# Changing a minibinder against an HxlR-type helix-turn-helix protein

The target was a bacterial HTH hxlR-type domain-containing protein.

Target sequence: MSKAKTSKRPLRAPPPPSRRSPCPVSCALDLFGDRWTLLVIRDLMLGRSRFKDFVSSPEGIPTNILSDRLERLLSSGIVRQIPTSDSGKRMAYELTDKGEALRPTLKSIRDWGLAWEPGTKAVLQPG

Starting binder: SERADLQLEFAVVLMQYRRVARRYSRFLAKRGGDPGGPARAAIYQESLRRKRERLAALRRALQ

Predicted starting complex, target first:
């Protein structure tokens, strides 16, 4: 194991976003460990793609929170934008390969909810 | 079930593919001289390529 005896060297670039620890669970939660972000990802996996689609989801995400979470998803590489013909200036969102890799994670959360939280069911429809 | 999840994903990806293909076709019909046209075309092409690959993988998994 190499030890950095000169750990006082100045950084050449801004440090990456603050991390509480190098634990991969902790790092993942920094990206999607709130009440809203995985719901936006769920909606993308169901084929929803536009800001107004996410606003209309049954959980009622506030628009300012949705804007912030979409920016986080863009900057972390989980989603990307694709232009639509509807406005010429409107963008849709889609999952990247990094975002698609969360599909088993979402399925595990859903399955846990179905097994342990009474009265839950898979109610969202494609589109 | 695992099969039901795959069937749902296939339906969603197929719907998304058709949606992007229609937007790409409209884009090609409207713009030949837009300075950003080749870059925008590449975005559509990459999205369609990824979806074709995913549909093929899902078809194999549903065999």
């Amino acid at each position: 194991m190499s030890k950095a005896k000169t750990s006082k060297r100045p950084l050449r670039a801004p440090p990456p976003p603050s991390r509480r620890s190098p634990c991969p669970v902790s790092c993942a939660l920094d990206l999607f460990g709130d009440r809203w972000t995985l719901l936006v990802i769920r909606d993308l996996m169901l084929g929803r793609s536009r800001f107004k689609d996410f606003v209309s989801s049954p959980e009622g995400i506030p628009t300012n929170i949705l804007s912030d979470r979409l920016e986080r998803l863009l900057s972390s590489g989980i989603v990307r934008q694709i232009p639509t013909s509807d406005s010429g200036k409107r963008m849709a969102y889609e999952l990247t390969d990094k975002g698609e890799a969360l599909r088993p994670t979402l399925k595990s959360i859903r399955d846990w909810g179905l097994a342990w939280e009474p009265g839950t069911k898979a109610v969202l429809q494609p589109g | 079930s695992e099969r039901a999840d795959l069937q749902l994903e296939f339906a969603v990806v197929l719907m998304q593919y058709r949606r992007v293909a229609r937007r790409y076709s409209r884009f090609l019909a409207k713009r030949g001289g837009d300075p950003g046209g080749p870059a925008r075309a590449a975005i559509y092409q990459e999205s369609l390529r990824r979806k074709r690959e995913r549909l093929a993988a899902l078809r194999r998994a549903l065999q």

None of these binders was made or assayed, and every structure and binding effect described is a prediction.

## Trial 1: L8E and V20L

Both changes fell in the binder's first helix, where L8 rested against target P126 and V20 against target I82. The variant scored far below the starting design, which remained the running best.

It could not be placed on the target with confidence. A charged glutamate is a poor partner for a proline ring, and leucine may have crowded target I82, so either change could have been responsible.

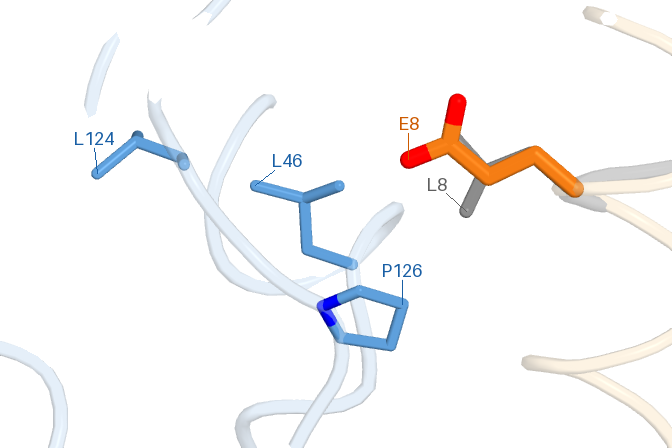
L8E overlaid on the earlier pose near target L46, L124 and P126, with the old side chain gray, the new one orange and target residues blue. Each close-up shows one of several predicted models, with close polar atoms joined by dashes; some don't hold up in repeat predictions, and the text doesn't count them.

## Trial 2: R23A and I43Y

Binder R23, in the first helix, lay against target T84 and near the similarly charged target R50. Binder I43, in the second helix, touched target I82 and P83. Replacing them with alanine and tyrosine was predicted to diminish binding greatly, and neither change was kept.

No reliable pose emerged. Alanine would have eased the charge repulsion at the cost of contact surface, while tyrosine may have been too bulky for the isoleucine's place.

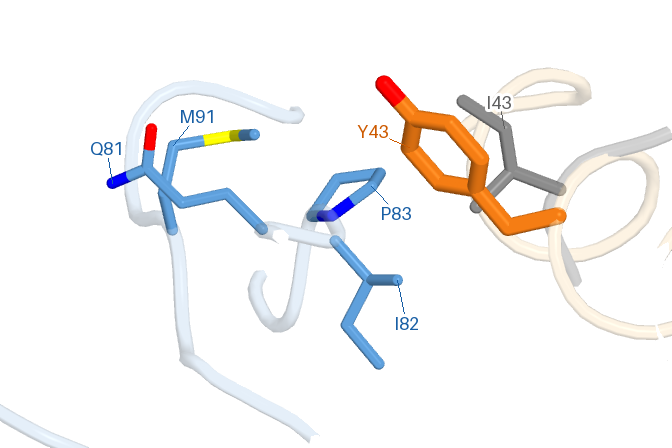
I43Y beside target Q81, I82, P83 and M91.

## Trial 3: I43Y and S47R

The same tyrosine, facing target I82 and P83, was paired with a change one turn along, where binder S47 hydrogen-bonded to target E94. This pair scored far below the running best and was dropped.

The binder's placement was again uncertain. Two losses with I43Y cast suspicion on it without isolating it. Arginine could in principle pair with target E94, but may have been too long for a gap that serine already spanned.

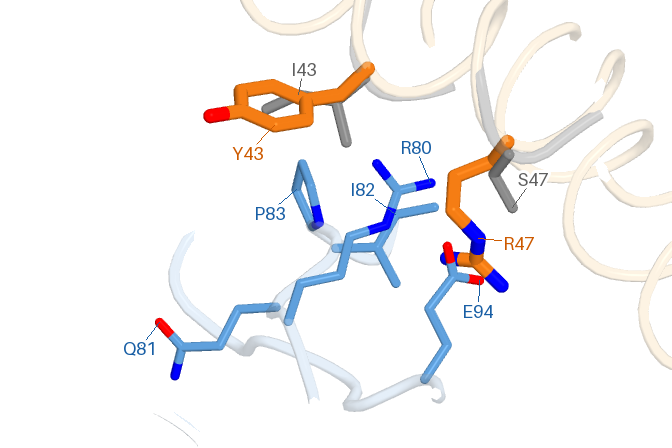
I43Y and S47R overlaid on the earlier pose, with target R80, I82, P83 and E94.

## Trial 4: V13A and R31H

Neither V13 nor R31, both in the binder's first helix, had a lasting contact with the target. With alanine and histidine in their places, the design scored above the start and became the running best.

Binder H31 lay against target D86 and S87 and hydrogen-bonded to the D86 backbone, while binder A13 stayed out of contact. Elsewhere, binder R40 gained a bond to the backbone of target S87, binder R54 formed a salt bridge with target E100, and binder R23 no longer sat close to target R50. Better seating against this target loop may explain the gain, though an indirect effect of the alanine is also possible.

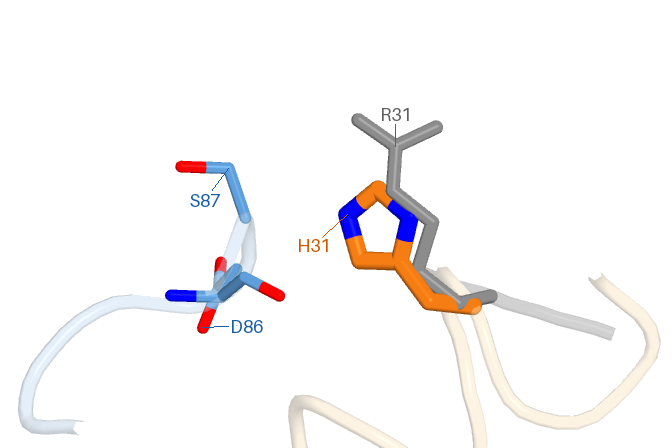
R31H with target D86 and S87.

## Trial 5: V12I and K51L

In the binder's first helix, V12 touched target L46 and P126. In the second, K51 formed a salt bridge with target E94 while lying near the positive target R80. The two changes were predicted to diminish binding and were discarded.

Binder I12 reached only target L46, and L51 had no persistent partner. Losing the salt bridge probably outweighed any relief from repulsion, and the larger isoleucine may also have fitted less well.

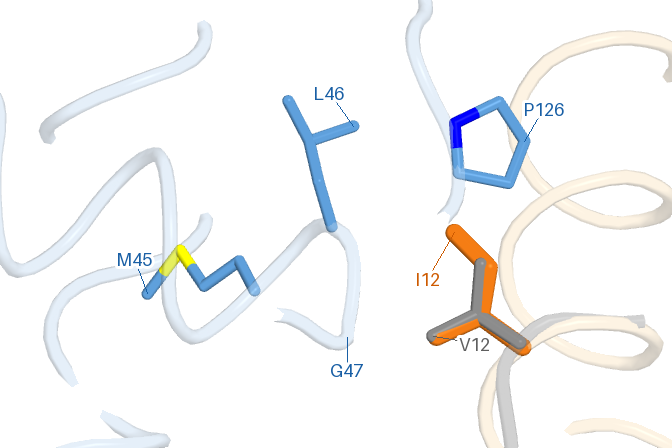
V12I among target M45, L46, G47 and P126.

## Trial 6: L8Q and V20F

Binder L8, now touching target Q125 and P126, became glutamine, and binder V20, against target I82, became phenylalanine. The result scored far below the running best, which stood.

Binder Q8 only grazed target P126, while F20 covered target I82 and P83. Binder R50 gained contact with target R80, but binder I43 lost target I82 and binder H31 lost its hold on target D86. The large ring may have displaced its neighbours: one side chain can gain contact while the surrounding interface suffers. The polar glutamine may have added to the loss.

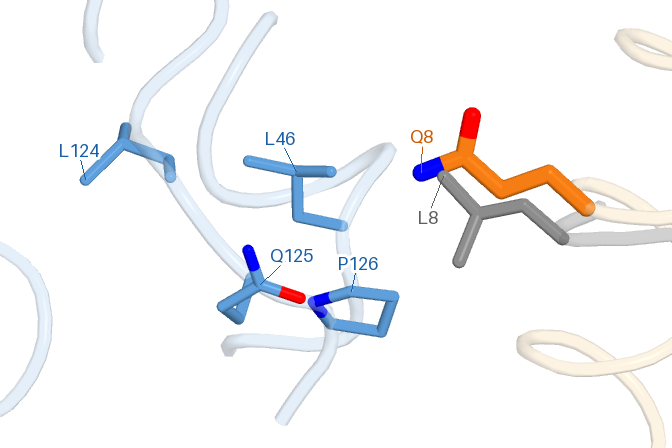
L8Q near target L46, L124, Q125 and P126.

## Trial 7: V12M and R40Q

Methionine replaced binder V12 against target L46 and P126. Glutamine replaced R40 in the second helix, which had hydrogen-bonded to the backbone of target S85, D86 and S87. Together they were predicted to diminish binding sharply, so the running best was unchanged.

There was no dependable pose to interpret. Methionine may have overfilled the valine's site, or the shorter glutamine may have given up useful bonds to the loop.

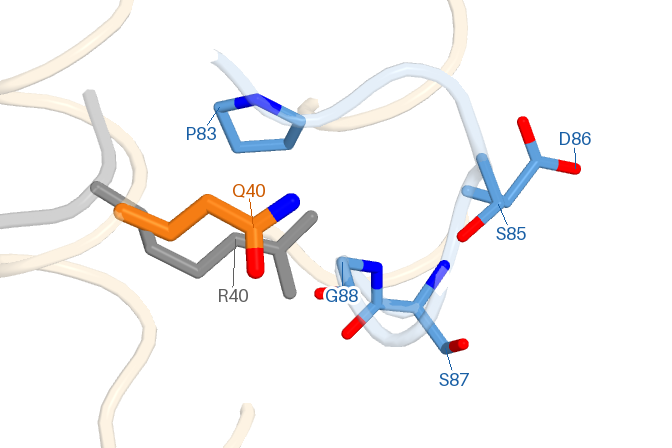
R40Q beside target P83 and the loop from S85 to G88.

## Trial 8: L8F and F10Y

Binder L8 contacted target Q125 and P126, whereas F10, in the same helix, had no regular target partner. With phenylalanine at 8 and tyrosine at 10, the variant scored about level with the running best and was not adopted.

Binder F8 leaned on target L46 and P126, and Y10 remained off the interface. Set beside the variants carrying glutamate or glutamine, this suggested that nonpolar character mattered more than exact shape at position 8.

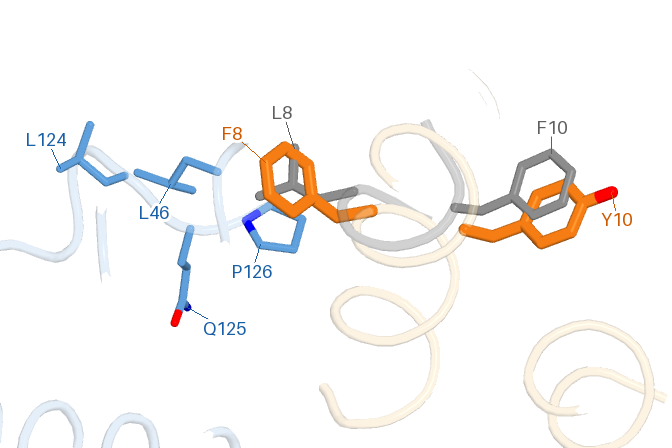
L8F and F10Y, with target L46, L124, Q125 and P126.

## Trial 9: R23W and R40Q

Two binder arginines were replaced: R23, which touched target T84, and R40, which bonded to the target backbone from S85 to S87. The pair was predicted to boost binding, and both changes joined V13A and R31H in the running best.

Binder W23 spanned target T84 and A92. Binder Q40 kept the bond to target S85 and rested on target P83. The broad tryptophan ring plausibly covered this patch better than a flexible, charged chain. Because R40Q was acceptable here, V12M became the likelier cause of the loss in trial 7.

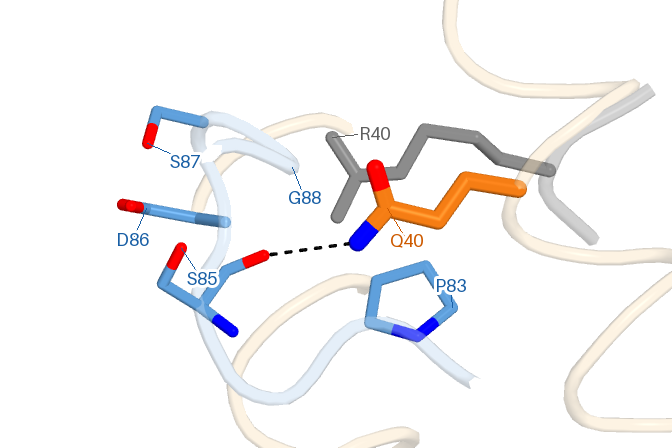
R40Q with target P83, S85, D86, S87 and G88.

## Trial 10: R19N and K30Y

Along the binder's first helix, R19 hydrogen-bonded to the backbone of target G47, and K30 lay against target D86 in a salt bridge. The variant with asparagine and tyrosine scored below the running best and was set aside.

Binder N19 made no lasting contact, probably because it was too short. Binder Y30 still touched target D86 but offered it no positive charge. Binder D5 also lost its close fit against target K107. Each change removed a polar interaction, so both may have contributed.

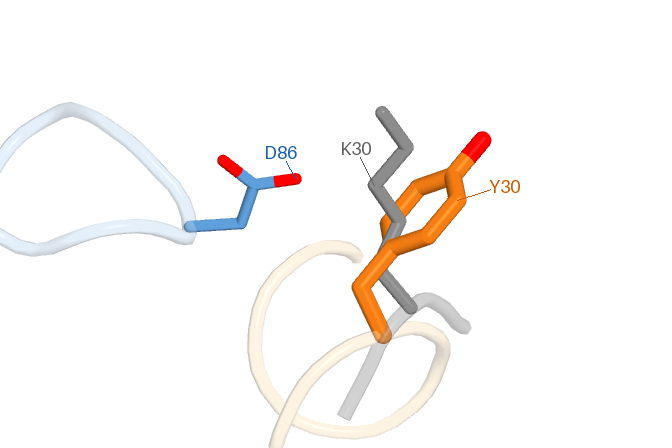
K30Y next to target D86.

## Trial 11: Q16M and H31R

Binder Q16, midway along the first helix, touched target G47 and bonded to the backbone of target L44. Binder H31 by now only brushed target D86. Introducing methionine and restoring arginine left predicted binding about the same, and the running best was retained.

Binder M16 stayed against target G47 without the hydrogen bond, while R31 bonded to the backbone of target D86. The loss and gain may have cancelled, or both may have mattered little.

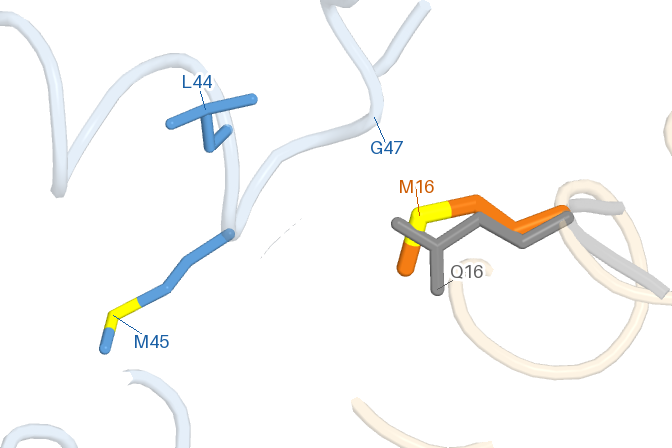
Q16M near target L44, M45 and G47.

## Trial 12: M15A and R54H

Binder M15, in the first helix, covered target G47. Binder R54, in the second, lay against target E100 in a salt bridge, close to the positive target R103. Shortening both side chains was predicted to diminish binding, and neither change was carried forward.

Binder A15 fell out of contact, H54 scarcely reached target E100 and R103, and binder W23 lost target A92. Glycine leaves its backbone exposed for a long side chain to cover, which alanine probably could not do. The missing salt bridge was another possible cost.

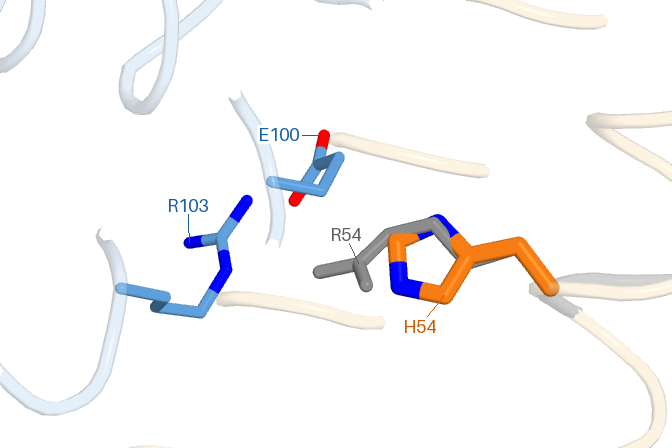
R54H with target E100 and R103.

## Trial 13: V12L and K51R

These changes preserved chemical character at binder V12, against target L46 and P126, and at binder K51, paired with target E94 near target R80. The variant scored below the running best and was not kept.

Binder L12 retained both partners, R51 retained the salt bridge, and binder R50 gained a bond to the backbone of target L95. However, binder M15 left target G47 and Q16 lost its bond to target L44. Leucine may have pushed this stretch of helix outward. That would fit the losses with isoleucine and methionine at position 12, although each came with a second change.

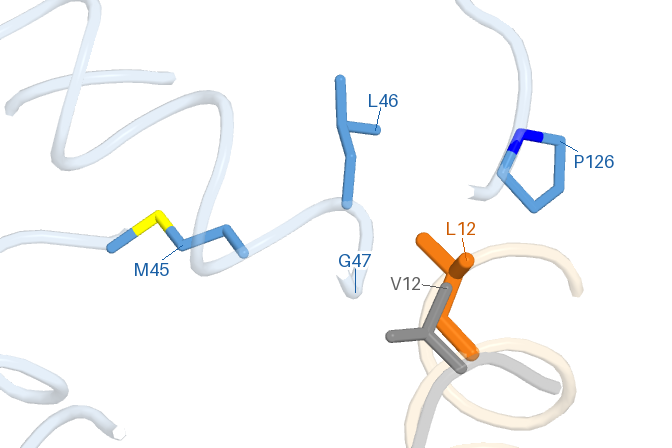
V12L among target M45, L46, G47 and P126.

## Trial 14: E9D and W23Q

Binder E9, in the first helix, lay along target R103 and formed salt bridges with it and target K107. Binder W23 covered target T84 and A92. Aspartate and glutamine in their places were predicted to diminish binding, leaving the running best as it was.

Binder D9 kept the salt bridges but no longer nestled against target R103. Binder Q23 reached only target T84, and binder I43 lost target P83. Since the charge pairs survived, reduced surface contact was the likelier explanation.

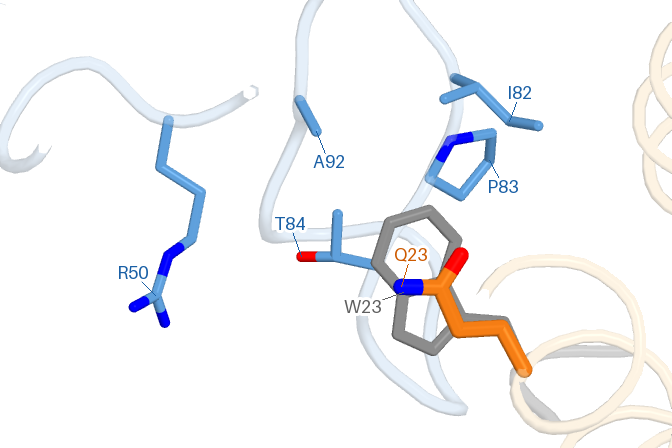
W23Q with target R50, I82, P83, T84 and A92.

## Trial 15: H31R and Q40R

The starting arginines were restored at binder H31, which skimmed target D86, and Q40, which touched target P83 and bonded to target S85. The design scored roughly even with the running best and did not replace it.

Binder R31 had no stable contact, while R40 touched target P83 and D86 and bonded to the backbone of target S85 and D86. Either residue seemed to serve at position 40, pointing to tryptophan as the main source of the gain in trial 9.

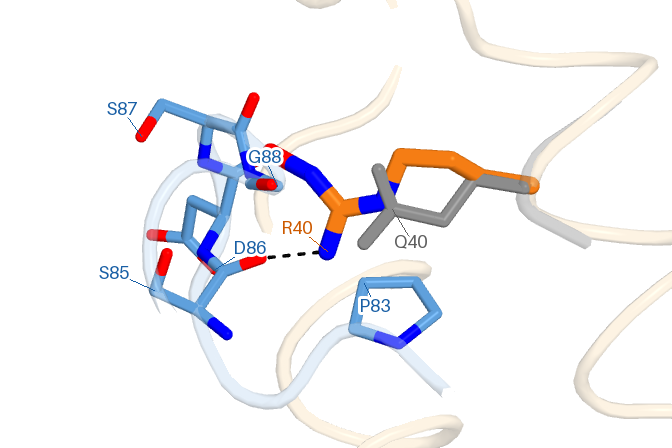
Q40R beside target P83 and the loop from S85 to G88.

## Trial 16: S47Y and R54I

Both changes removed second-helix partners of target glutamates: binder S47 hydrogen-bonded to target E94, and binder R54 paired with target E100. The variant scored far below the running best and was rejected.

No trustworthy pose was found. Isoleucine cannot form a salt bridge, and tyrosine may not have fitted where serine did. The large loss with S47R in trial 3 was also consistent with limited room there, though neither trial isolated that position.

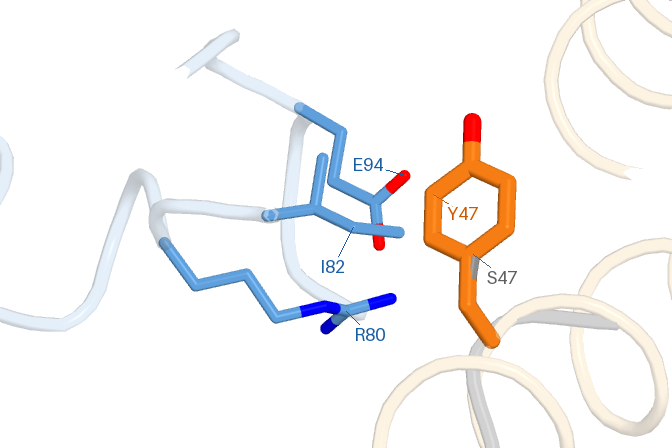
S47Y overlaid on the earlier pose, near target R80, I82 and E94.

## Trial 17: F27Y and R54H

Binder F27, in the first helix, made only glancing contact with target D86, while binder R54 held its salt bridge to target E100. Tyrosine and histidine made little difference to predicted binding, so the running best stayed.

Binder Y27 settled against target D86, and H54 hardly touched target E100 or R103. Binder E9 lost its bridge to target K107 and came near the negative target E100. Unless tyrosine compensated, R54 was dispensable, which would make M15A the likelier cause of the loss in trial 12.

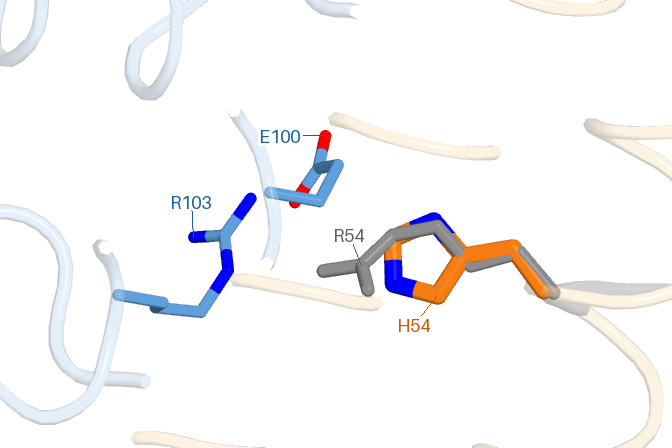
R54H near target E100 and R103.

## Trial 18: E9Q and Q16F

Glutamine replaced binder E9, the partner of target R103 and K107. Phenylalanine replaced binder Q16, which touched target G47 and bonded to the backbone of target L44. This combination was predicted to diminish binding greatly and was dropped.

Binder Q9 still touched target R103 and hydrogen-bonded to it, but the salt bridges were gone. Binder F16 kept only target G47, and binder D5 slipped off target K107. New contacts from binder M15 to target G127 and binder R19 to target S49 did not compensate. Since trial 11 tolerated losing the bond at position 16, the missing charge or the ring's bulk was the more probable cause.

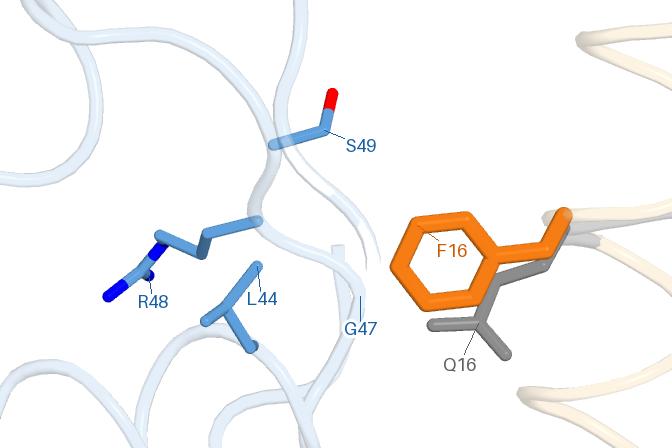
Q16F with target L44, G47, R48 and S49.

## Trial 19: L8I and H31N

In the running best, binder L8 only lightly touched target P126, as binder H31 did target D86. With isoleucine and asparagine, the variant scored about the same and was not taken up.

Both new residues remained marginal contacts, and binder D5 lost its fit against target K107. Positions 8 and 31 apparently sat at the edges of this interface, where modest changes mattered little.

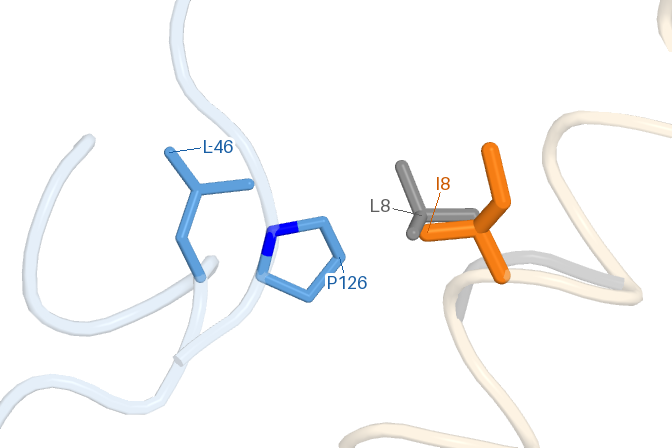
L8I near target L46 and P126.

## The final design

The best design overall came from trial 9 and carried V13A, R23W, R31H and R40Q. It scored far above the start, and its interface was predicted with confidence.

Final binder: SERADLQLEFAVALMQYRRVARWYSRFLAKHGGDPGGPAQAAIYQESLRRKRERLAALRRALQ

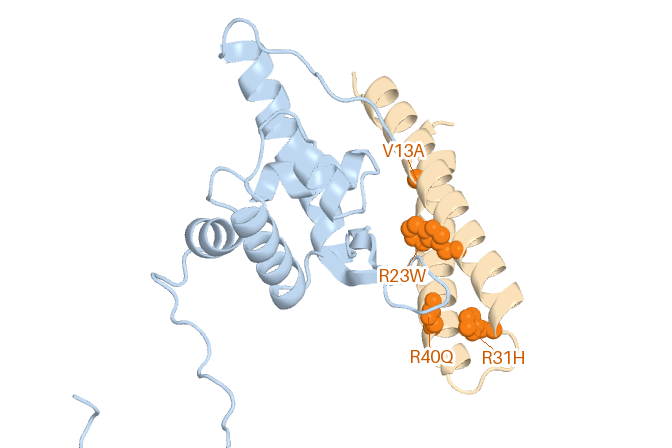
The final complex, with the target pale blue, the binder pale orange and the side chains that differ from the start as orange spheres.

## What this target wants from a binder

Because changes came in pairs, preferences at single positions are inferences. The predictions favored nonpolar cover for the target's surface around I82, P83, T84 and A92, supplied by binder V20, I43, Y44 and a broad aromatic residue at 23. A compact valine at binder position 12 suited target L46 and P126. Around target G47, they favored side chains long enough to reach the backbone: binder M15 for surface contact and R19 for a hydrogen bond, with glutamine or methionine at 16.

Around these patches, the predictions favored complementary charge. Acidic binder D5 and E9 faced target R103, K107 and R110. Basic binder K30, R50, K51 and R54 paired with target D86, D97, E94 and E100, respectively, though R54 appeared replaceable. A small hydrogen-bonding serine at binder position 47 also suited target E94.

There was more latitude at binder position 8 among nonpolar residues, at 31 among histidine, arginine and asparagine, and at 40 between glutamine and arginine. The predictions argued against enlarging binder positions 12, 20, 43 and 47, shortening 9, 15, 19 or 23, making 8 polar, or removing the charges at 9, 30 and 51.